# Reshaping a nanobody against thymidylate kinase

The target is thymidylate kinase from Actinomycetes.

Target sequence: MSETVPAIPTQTRLEPESRGLFISFEGGEAVGKSTQIAALTRKFESLGRNVVLTREPGGTDPFGVQVRQLVQHGVDLNPKAEALLYAADRSYHVATKIRPALAAGSVVITDRYLDSSVAYQGGGRDLGNDVYDLSLWATNGLLPDVTILLDADPVQALARREGATDRIEAEPLAFHQAVRSRYLQLAKENPQRFVVIDATGDIQTVSEQIWQAISEKAAALLSATEPGGGTR

Starting nanobody, numbered sequentially along its chain: QVQLQESGGGLVQAGGSLRLSCAASGRTGRIWSMAWFRQTPGKEREFVAAIRLNKGKTLYADSVKGRLTISRGNAKNTVSLQMNVLKPDDTAVYYCAALWVTMFTSEFYWGQGTQVTVSS

Structure prediction before any mutation:
Amino acid sequence: MSETVPAIPTQTRLEPESRGLFISFEGGEAVGKSTQIAALTRKFESLGRNVVLTREPGGTDPFGVQVRQLVQHGVDLNPKAEALLYAADRSYHVATKIRPALAAGSVVITDRYLDSSVAYQGGGRDLGNDVYDLSLWATNGLLPDVTILLDADPVQALARREGATDRIEAEPLAFHQAVRSRYLQLAKENPQRFVVIDATGDIQTVSEQIWQAISEKAAALLSATEPGGGTR
Amino acid sequence: QVQLQESGGGLVQAGGSLRLSCAASGRTGRIWSMAWFRQTPGKEREFVAAIRLNKGKTLYADSVKGRLTISRGNAKNTVSLQMNVLKPDDTAVYYCAALWVTMFTSEFYWGQGTQVTVSS
């Protein structure tokens, strides 16, 4: 008498807890992105997740570092050439670092991604929506699962920067307000992945709001996956 | 990254006019806007006017509205400050500035300044 056997049992589908999760942080200058990224990293690590931290431009070495140097110290580029350079950095970053990390089940947290190009180059440099389409092409359509937009009034955000308030003038604020407006428009157009967080609160309160938003979005992503060993 | 050269300063009688000019060189493709500031001895540098290079939108300090006009110059990456009905209180060193931006940073560059002296 055979004691068992399905010739091939229905496999338990483990959704690895390590299913890759791609998170981007966006926002203007001085909104506290690095502080909040560090807090979120500690939270994921306390839950046993491997975290890959990266940034744009310059998320890869040597290529991304070289691109960052070209932007800071290279020849003067026309706006389209500059946009293409950022897209090249992004294409390589996605292909060689982000996608492999996601495939390995890591949480990837990037400080800036394609939305920065849209906000800074499209909103502040007048390149329009072509920058968004370029980035989708360059990355084969990779978007973050969650985009955390840290939003703050540039007056409040810049006033926190080392106390150089005697140089905060209306003209630099106009640039930062233009960037902020473009980010808020992006969030309105992409509500499924964007979460807008008021970054003017204390560090702990902002960190808690970010975690709540990630937990809600991650739950939705997990519900799209076929259940593993819970199915019988 | 950006060098700024002011010109047009000098001595002028009260009620007179003066036109300052500033030309940017170097990495000018990322200049978002150019501006004028002024400083009298013992005081902090004061915003005067700014203009966005690609759109032409202007911004003025309340203290100079109606008398000073910023505009783009004839040459690329050049701005002018037309100063009319000058008063002794307009005596200052006038500085040109440029806001230079990338995807991840902004930097503010200064010229060396040009003296404007308004005699009574």

Every structure and every change in binding here is predicted, not measured.

## Step 1: R27→N, S33→D, F104→I

Is binding lower or higher after these replacements in the binder?

Prediction: Lower, so the starting design remains our reference. In it, R27 hydrogen-bonds to the target's backbone, S33 bonds to target E171, and F104 rests against target P57, R68, V71 and Q72. The variant cannot be placed reliably, though D33 might repel E171.

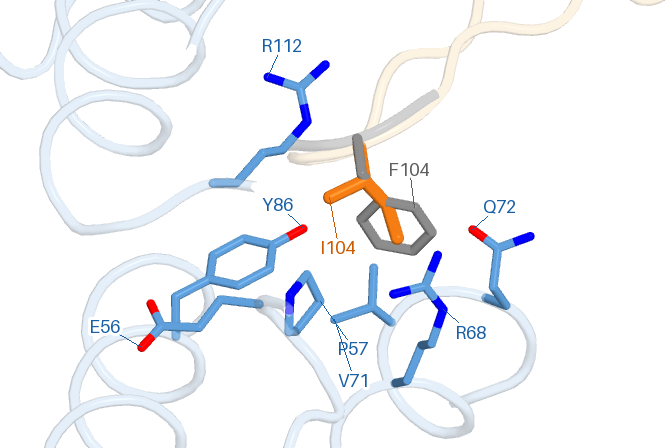
F104→I overlaid on the reference pose, with the old side chain gray, the new one orange, and target residues including P57, R68 and Q72 blue. Throughout, dashed lines are the polar contacts of just the one model drawn; the description keeps to bonds found in a majority of the models.

## Step 2: R27→N, T102→N, F108→Y

Do these replacements leave affinity intact?

Prediction: Affinity actually rises sharply, and this becomes the reference. N27 bonds to the backbone of target G74 and V75, giving up V71 and Q72. N102 turns a packing contact with target V71 into a hydrogen bond, and Y108 reaches target E169 as well as P172. Any of the three could be responsible.

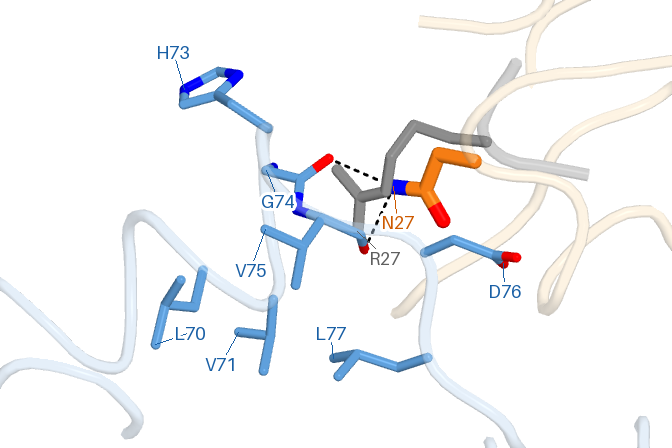
R27→N beside target G74, V75 and D76.

## Step 3: T28→Y, T105→Y, Y108→G

Is this variant an improvement or a regression?

Prediction: A large regression, and the reference stands. No dependable structure emerges, but glycine removes the ring that lies against target E169 and P172, and the new tyrosines may be too bulky near target D76 and E29.

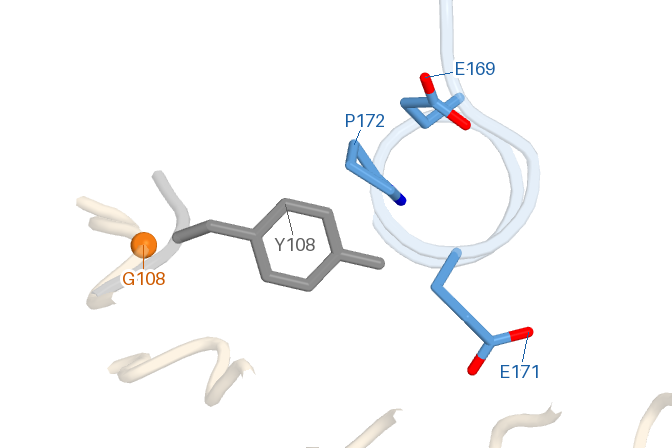
Y108→G overlaid on the reference pose, near target E169, E171 and P172.

## Step 4: R30→K, N102→D, Y108→F

Which binds more strongly, this variant or the reference?

Prediction: The reference, by far, so it stays. Its R30 forms a salt bridge with target E82, and its N102 bonds to the backbone of target V71. The variant's placement is uncertain, but aspartate lacks asparagine's hydrogen-bond donor, which may matter here.

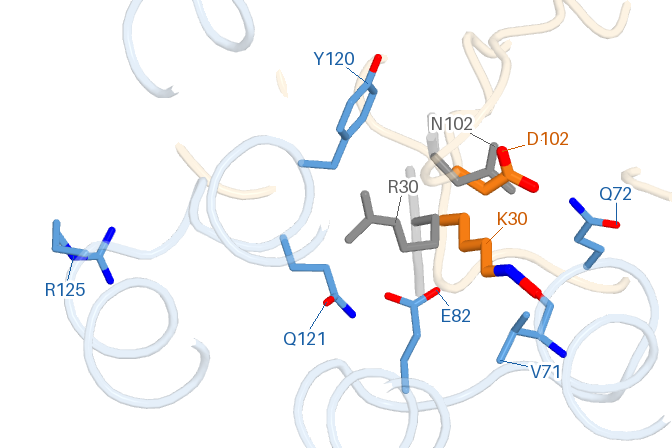
R30→K and N102→D near target V71, E82 and R125.

## Step 5: G29→S, F104→L

Suppose we introduce this pair: what happens to binding?

Prediction: Binding decreases, and the pair is dropped. S29 adds hydrogen bonds to target D76 and L77 but loses glycine's backbone bond to target R125, while L104 lets go of target V71. Binder W32 and R52 also lose their hold on target E171. The losses apparently outweigh the new bonds.

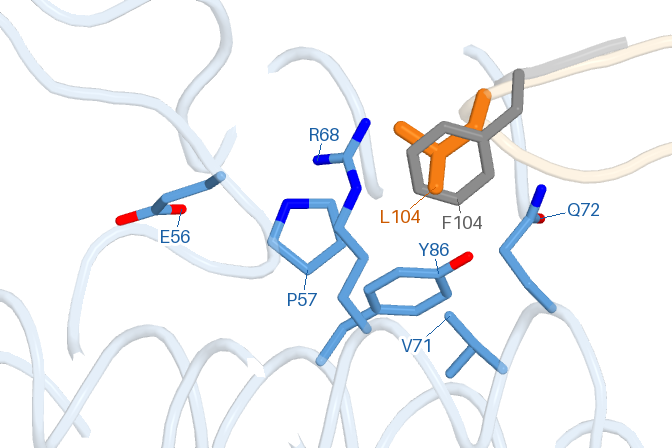
F104→L among target P57, R68, V71 and Q72.

## Step 6: T28→Y, G29→S, M103→F

Is binding lower or higher with these three?

Prediction: Much lower, so none is kept. Binder M103 nestles against target Y86, S116 and Y120. A rigid ring may fit there less well than flexible methionine, though there is no trustworthy pose to check.

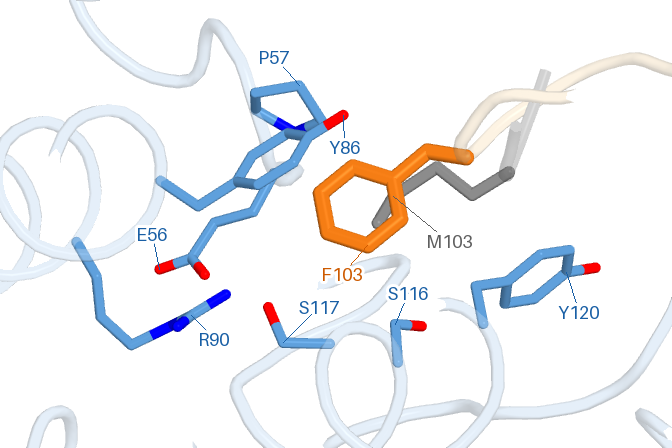
M103→F near target Y86, S116 and Y120.

## Step 7: N27→R, R30→N, S106→M

Does affinity hold up under these replacements?

Prediction: It increases, and all three carry forward. The restored R27 bonds to the backbone of target V71, Q72 and G74. N30 holds target E82 by a hydrogen bond instead of a salt bridge, removing a positive charge near target R125. M106 gives up a hydrogen bond to target H176 but spreads across P172, F175 and H176. Less repulsion and more nonpolar contact may both help.

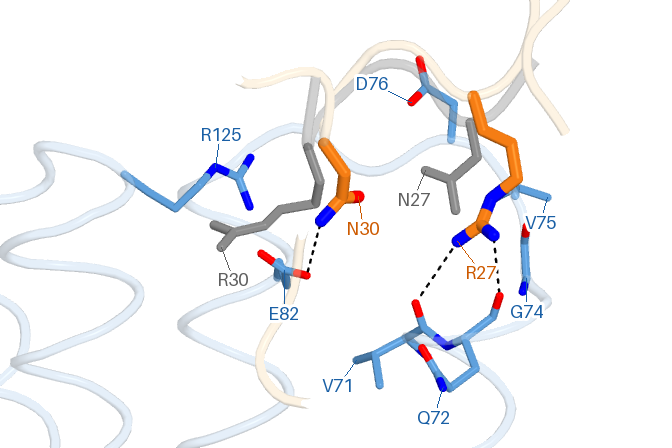
N27→R and R30→N near target Q72, G74, E82 and R125.

## Step 8: G26→N, T28→E, N54→S

Is this an improvement on the reference or a regression?

Prediction: A severe regression, so it is set aside. N26, like the glycine, only grazes target D76. E28 loses the backbone bond to that aspartate, perhaps through charge repulsion, and meets target N78 instead. The shorter S54 loses the bond to target D126. The binder shifts, and R27 gives up part of its grip.

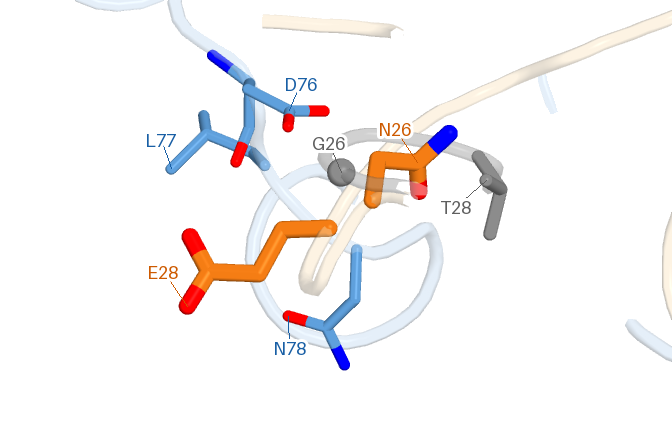
T28→E and G26→N near target D76, L77 and N78, with the old binder overlaid on the new pose.

## Step 9: W32→V, A50→K, Y108→I

Rank this variant against the reference: which binds more strongly?

Prediction: The reference keeps its place by a wide margin. Its W32 covers target E171, A174 and F175, its A50 sits against E171, and its Y108 meets target E169 and P172. Losing both rings and crowding position 50 could spoil this patch, although the variant's own contacts are unresolved.

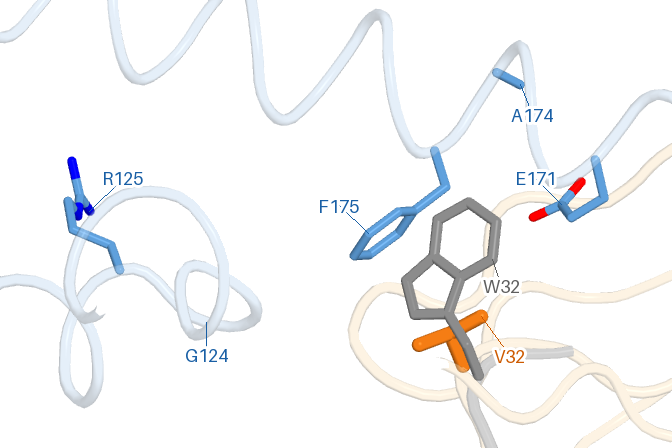
W32→V near target G124, E171, A174 and F175.

## Step 10: L99→K

What happens to binding if only this residue changes?

Prediction: Binding falls steeply, and leucine stays. L99 lies against target E171 and P172. Lysine gains a salt bridge to the first and a hydrogen bond to the second's backbone, yet binder W32 and S33 lose their packing on E171. The new bonds probably cannot repay the cost of burying a charge and disturbing its neighbors.

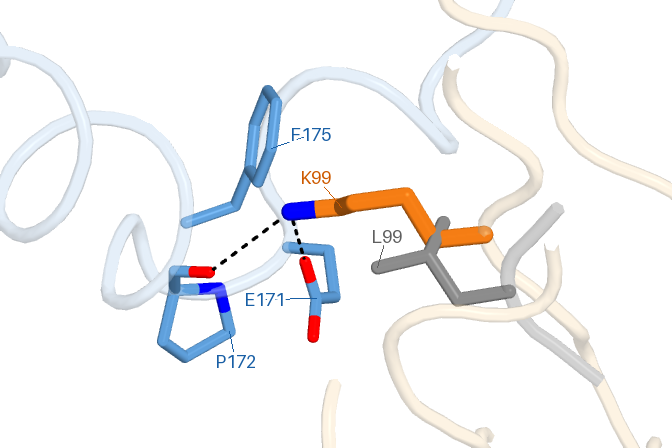
L99→K beside target E171, P172 and F175.

## Step 11: T28→S, V101→I, M106→L

Do these replacements send binding lower or higher?

Prediction: Far lower, leaving the reference unchanged. Binder V101 and M106 both touch target F175, so this surface may be sensitive to side-chain shape. Without a credible model of the complex, the size of the loss goes unexplained.

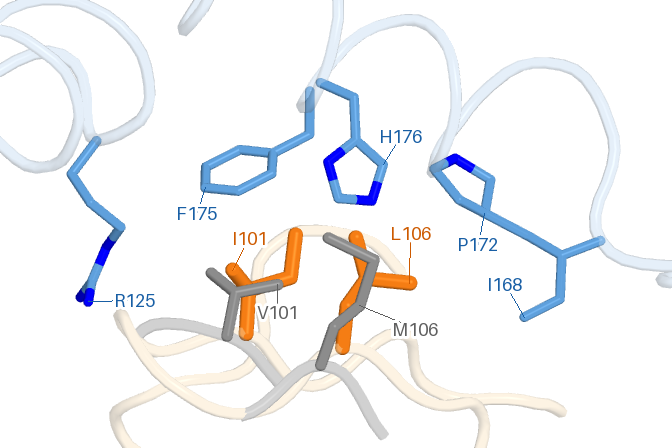
M106→L and V101→I near target P172, F175 and H176.

## Step 12: S33→H, R52→Y, M103→Q

Is affinity intact after this set?

Prediction: No, it drops heavily, and the set is discarded. In the reference, S33 hydrogen-bonds to target E171 and R52 pairs with its charge. The variant finds no clear position; plausibly it disrupts both links, and glutamine may be too polar between target Y86 and Y120.

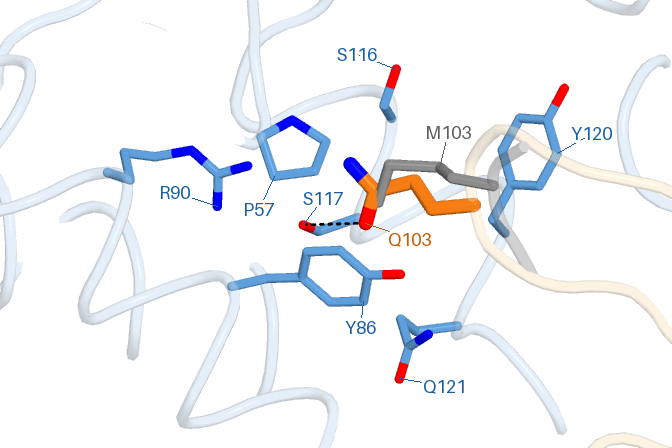
M103→Q near target Y86, S116 and Y120.

## Step 13: F104→L

On its own, is this replacement an improvement or a regression?

Prediction: An improvement, and the new reference. Leucine keeps the contacts with target P57, R68 and Q72, while binder N102 regains its backbone partner, target V71. Perhaps the smaller side chain lets the loop settle. Step 5 differs in including G29→S and in starting from a design whose F104 still touches V71; either could explain the opposite result.

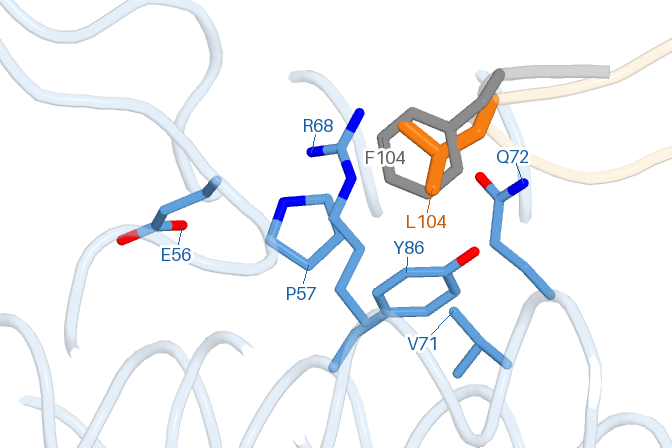
F104→L beside target P57, R68 and Q72.

## Step 14: G29→I, N30→H, L99→H

Which holds the target more tightly, variant or reference?

Prediction: The reference, by a long way, and it is retained. The backbone of its G29 bonds to target D76 and R125, and N30 bonds to target E82. Larger residues may distort this loop, and H99 may fit poorly against target E171, but the variant's geometry is too uncertain to tell.

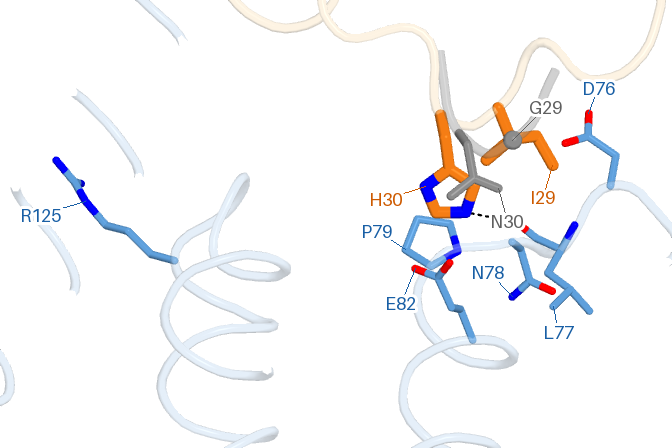
G29→I and N30→H near target D76, E82 and R125.

## Step 15: S33→K, N54→H, L104→D

Suppose these three go in: how does binding respond?

Prediction: It decreases greatly, so we keep the reference. No convincing arrangement is found. Aspartate puts a charge where leucine meets target P57, R68 and Q72, and lysine may be too long for serine's place against target E171, despite its complementary charge.

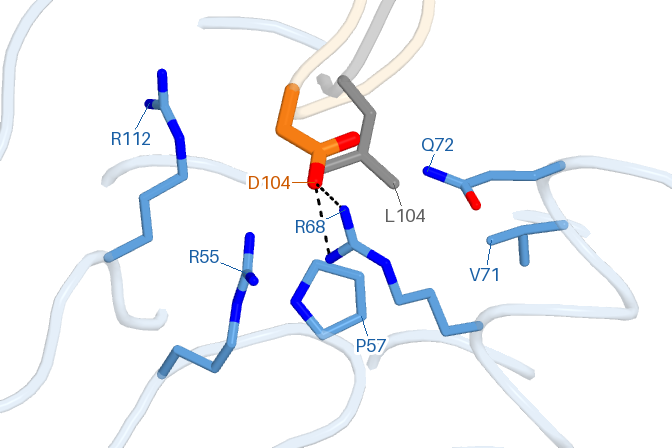
L104→D among target P57, R68 and Q72.

## Step 16: T28→V, L59→W

Is binding lower or higher after this pair?

Prediction: Higher, and both join the reference. V28 loses threonine's side-chain bond to target D76 but keeps the backbone bond. Where L59 only brushes the target, tryptophan lies across A170, E171 and A174, a plausible source of the gain. Meanwhile, binder R52 switches its salt bridge from target E171 to D126, and binder Y108 bonds to E171.

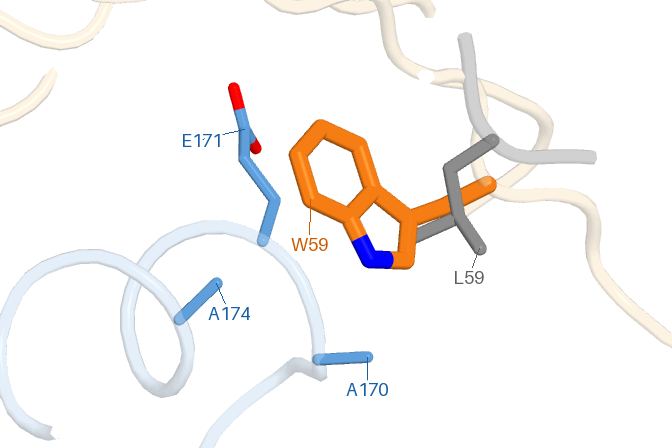
L59→W beside target A170, E171 and A174.

## Step 17: N102→F

Does this replacement leave affinity intact?

Prediction: No, affinity plunges, and asparagine stays. N102 now hydrogen-bonds to target Q72, which a phenyl ring cannot do. The variant has no reliable pose, but the position seems to suit small, neutral, polar residues such as asparagine or the original threonine.

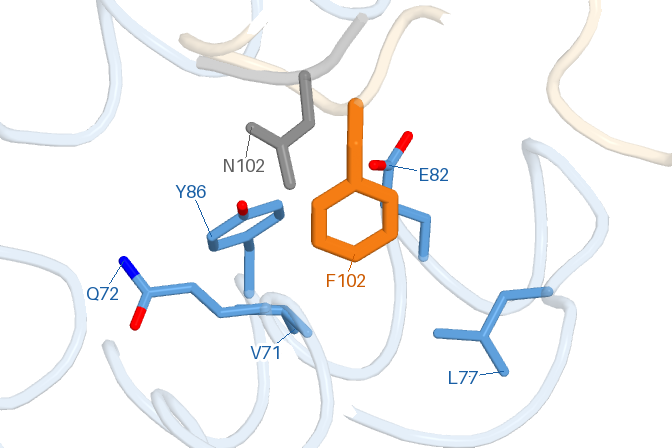
N102→F near target V71, Q72 and Y86.

## What does this target want from a binder?

The best design comes from step 16 and is predicted to bind far better than the start, with a confidently modelled interface. It carries T28→V, R30→N, L59→W, T102→N, F104→L, S106→M and F108→Y.

Final sequence: QVQLQESGGGLVQAGGSLRLSCAASGRVGNIWSMAWFRQTPGKEREFVAAIRLNKGKTWYADSVKGRLTISRGNAKNTVSLQMNVLKPDDTAVYYCAALWVNMLTMEYYWGQGTQVTVSS

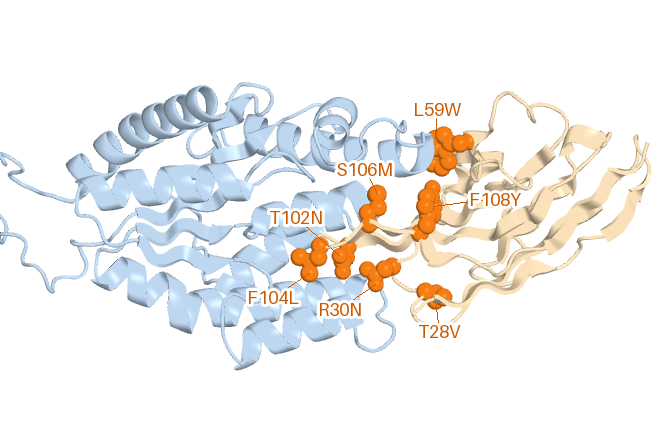
The final complex, with the target pale blue, the binder pale orange, and side chains that differ from the start as orange spheres.

In CDR1, the predictions favor R27 reaching the target's backbone around V71 to G74, backbone bonds from V28 and G29 to target D76, and neutral N30 at target E82.

Along target E169 to H176, they favor broad packing from binder W32, W59, L99, V101 and M106, with small S33 and A50 and the hydrogen-bonding Y108 against E171. Binder R52 and K55 pair with target D126. In the middle of CDR3, they favor polar N102 at target Q72, flexible M103 against target Y86 and Y120, and L104 against target P57 and R68.

The clearest things to avoid, each tested alone, are lysine at binder position 99 and phenylalanine at 102. More tentatively, since those replacements come in groups, the predictions disfavor acids at 28, 33, 102 and 104, extra bulk at 29, 33 and 50, and losing the rings at 32 and 108.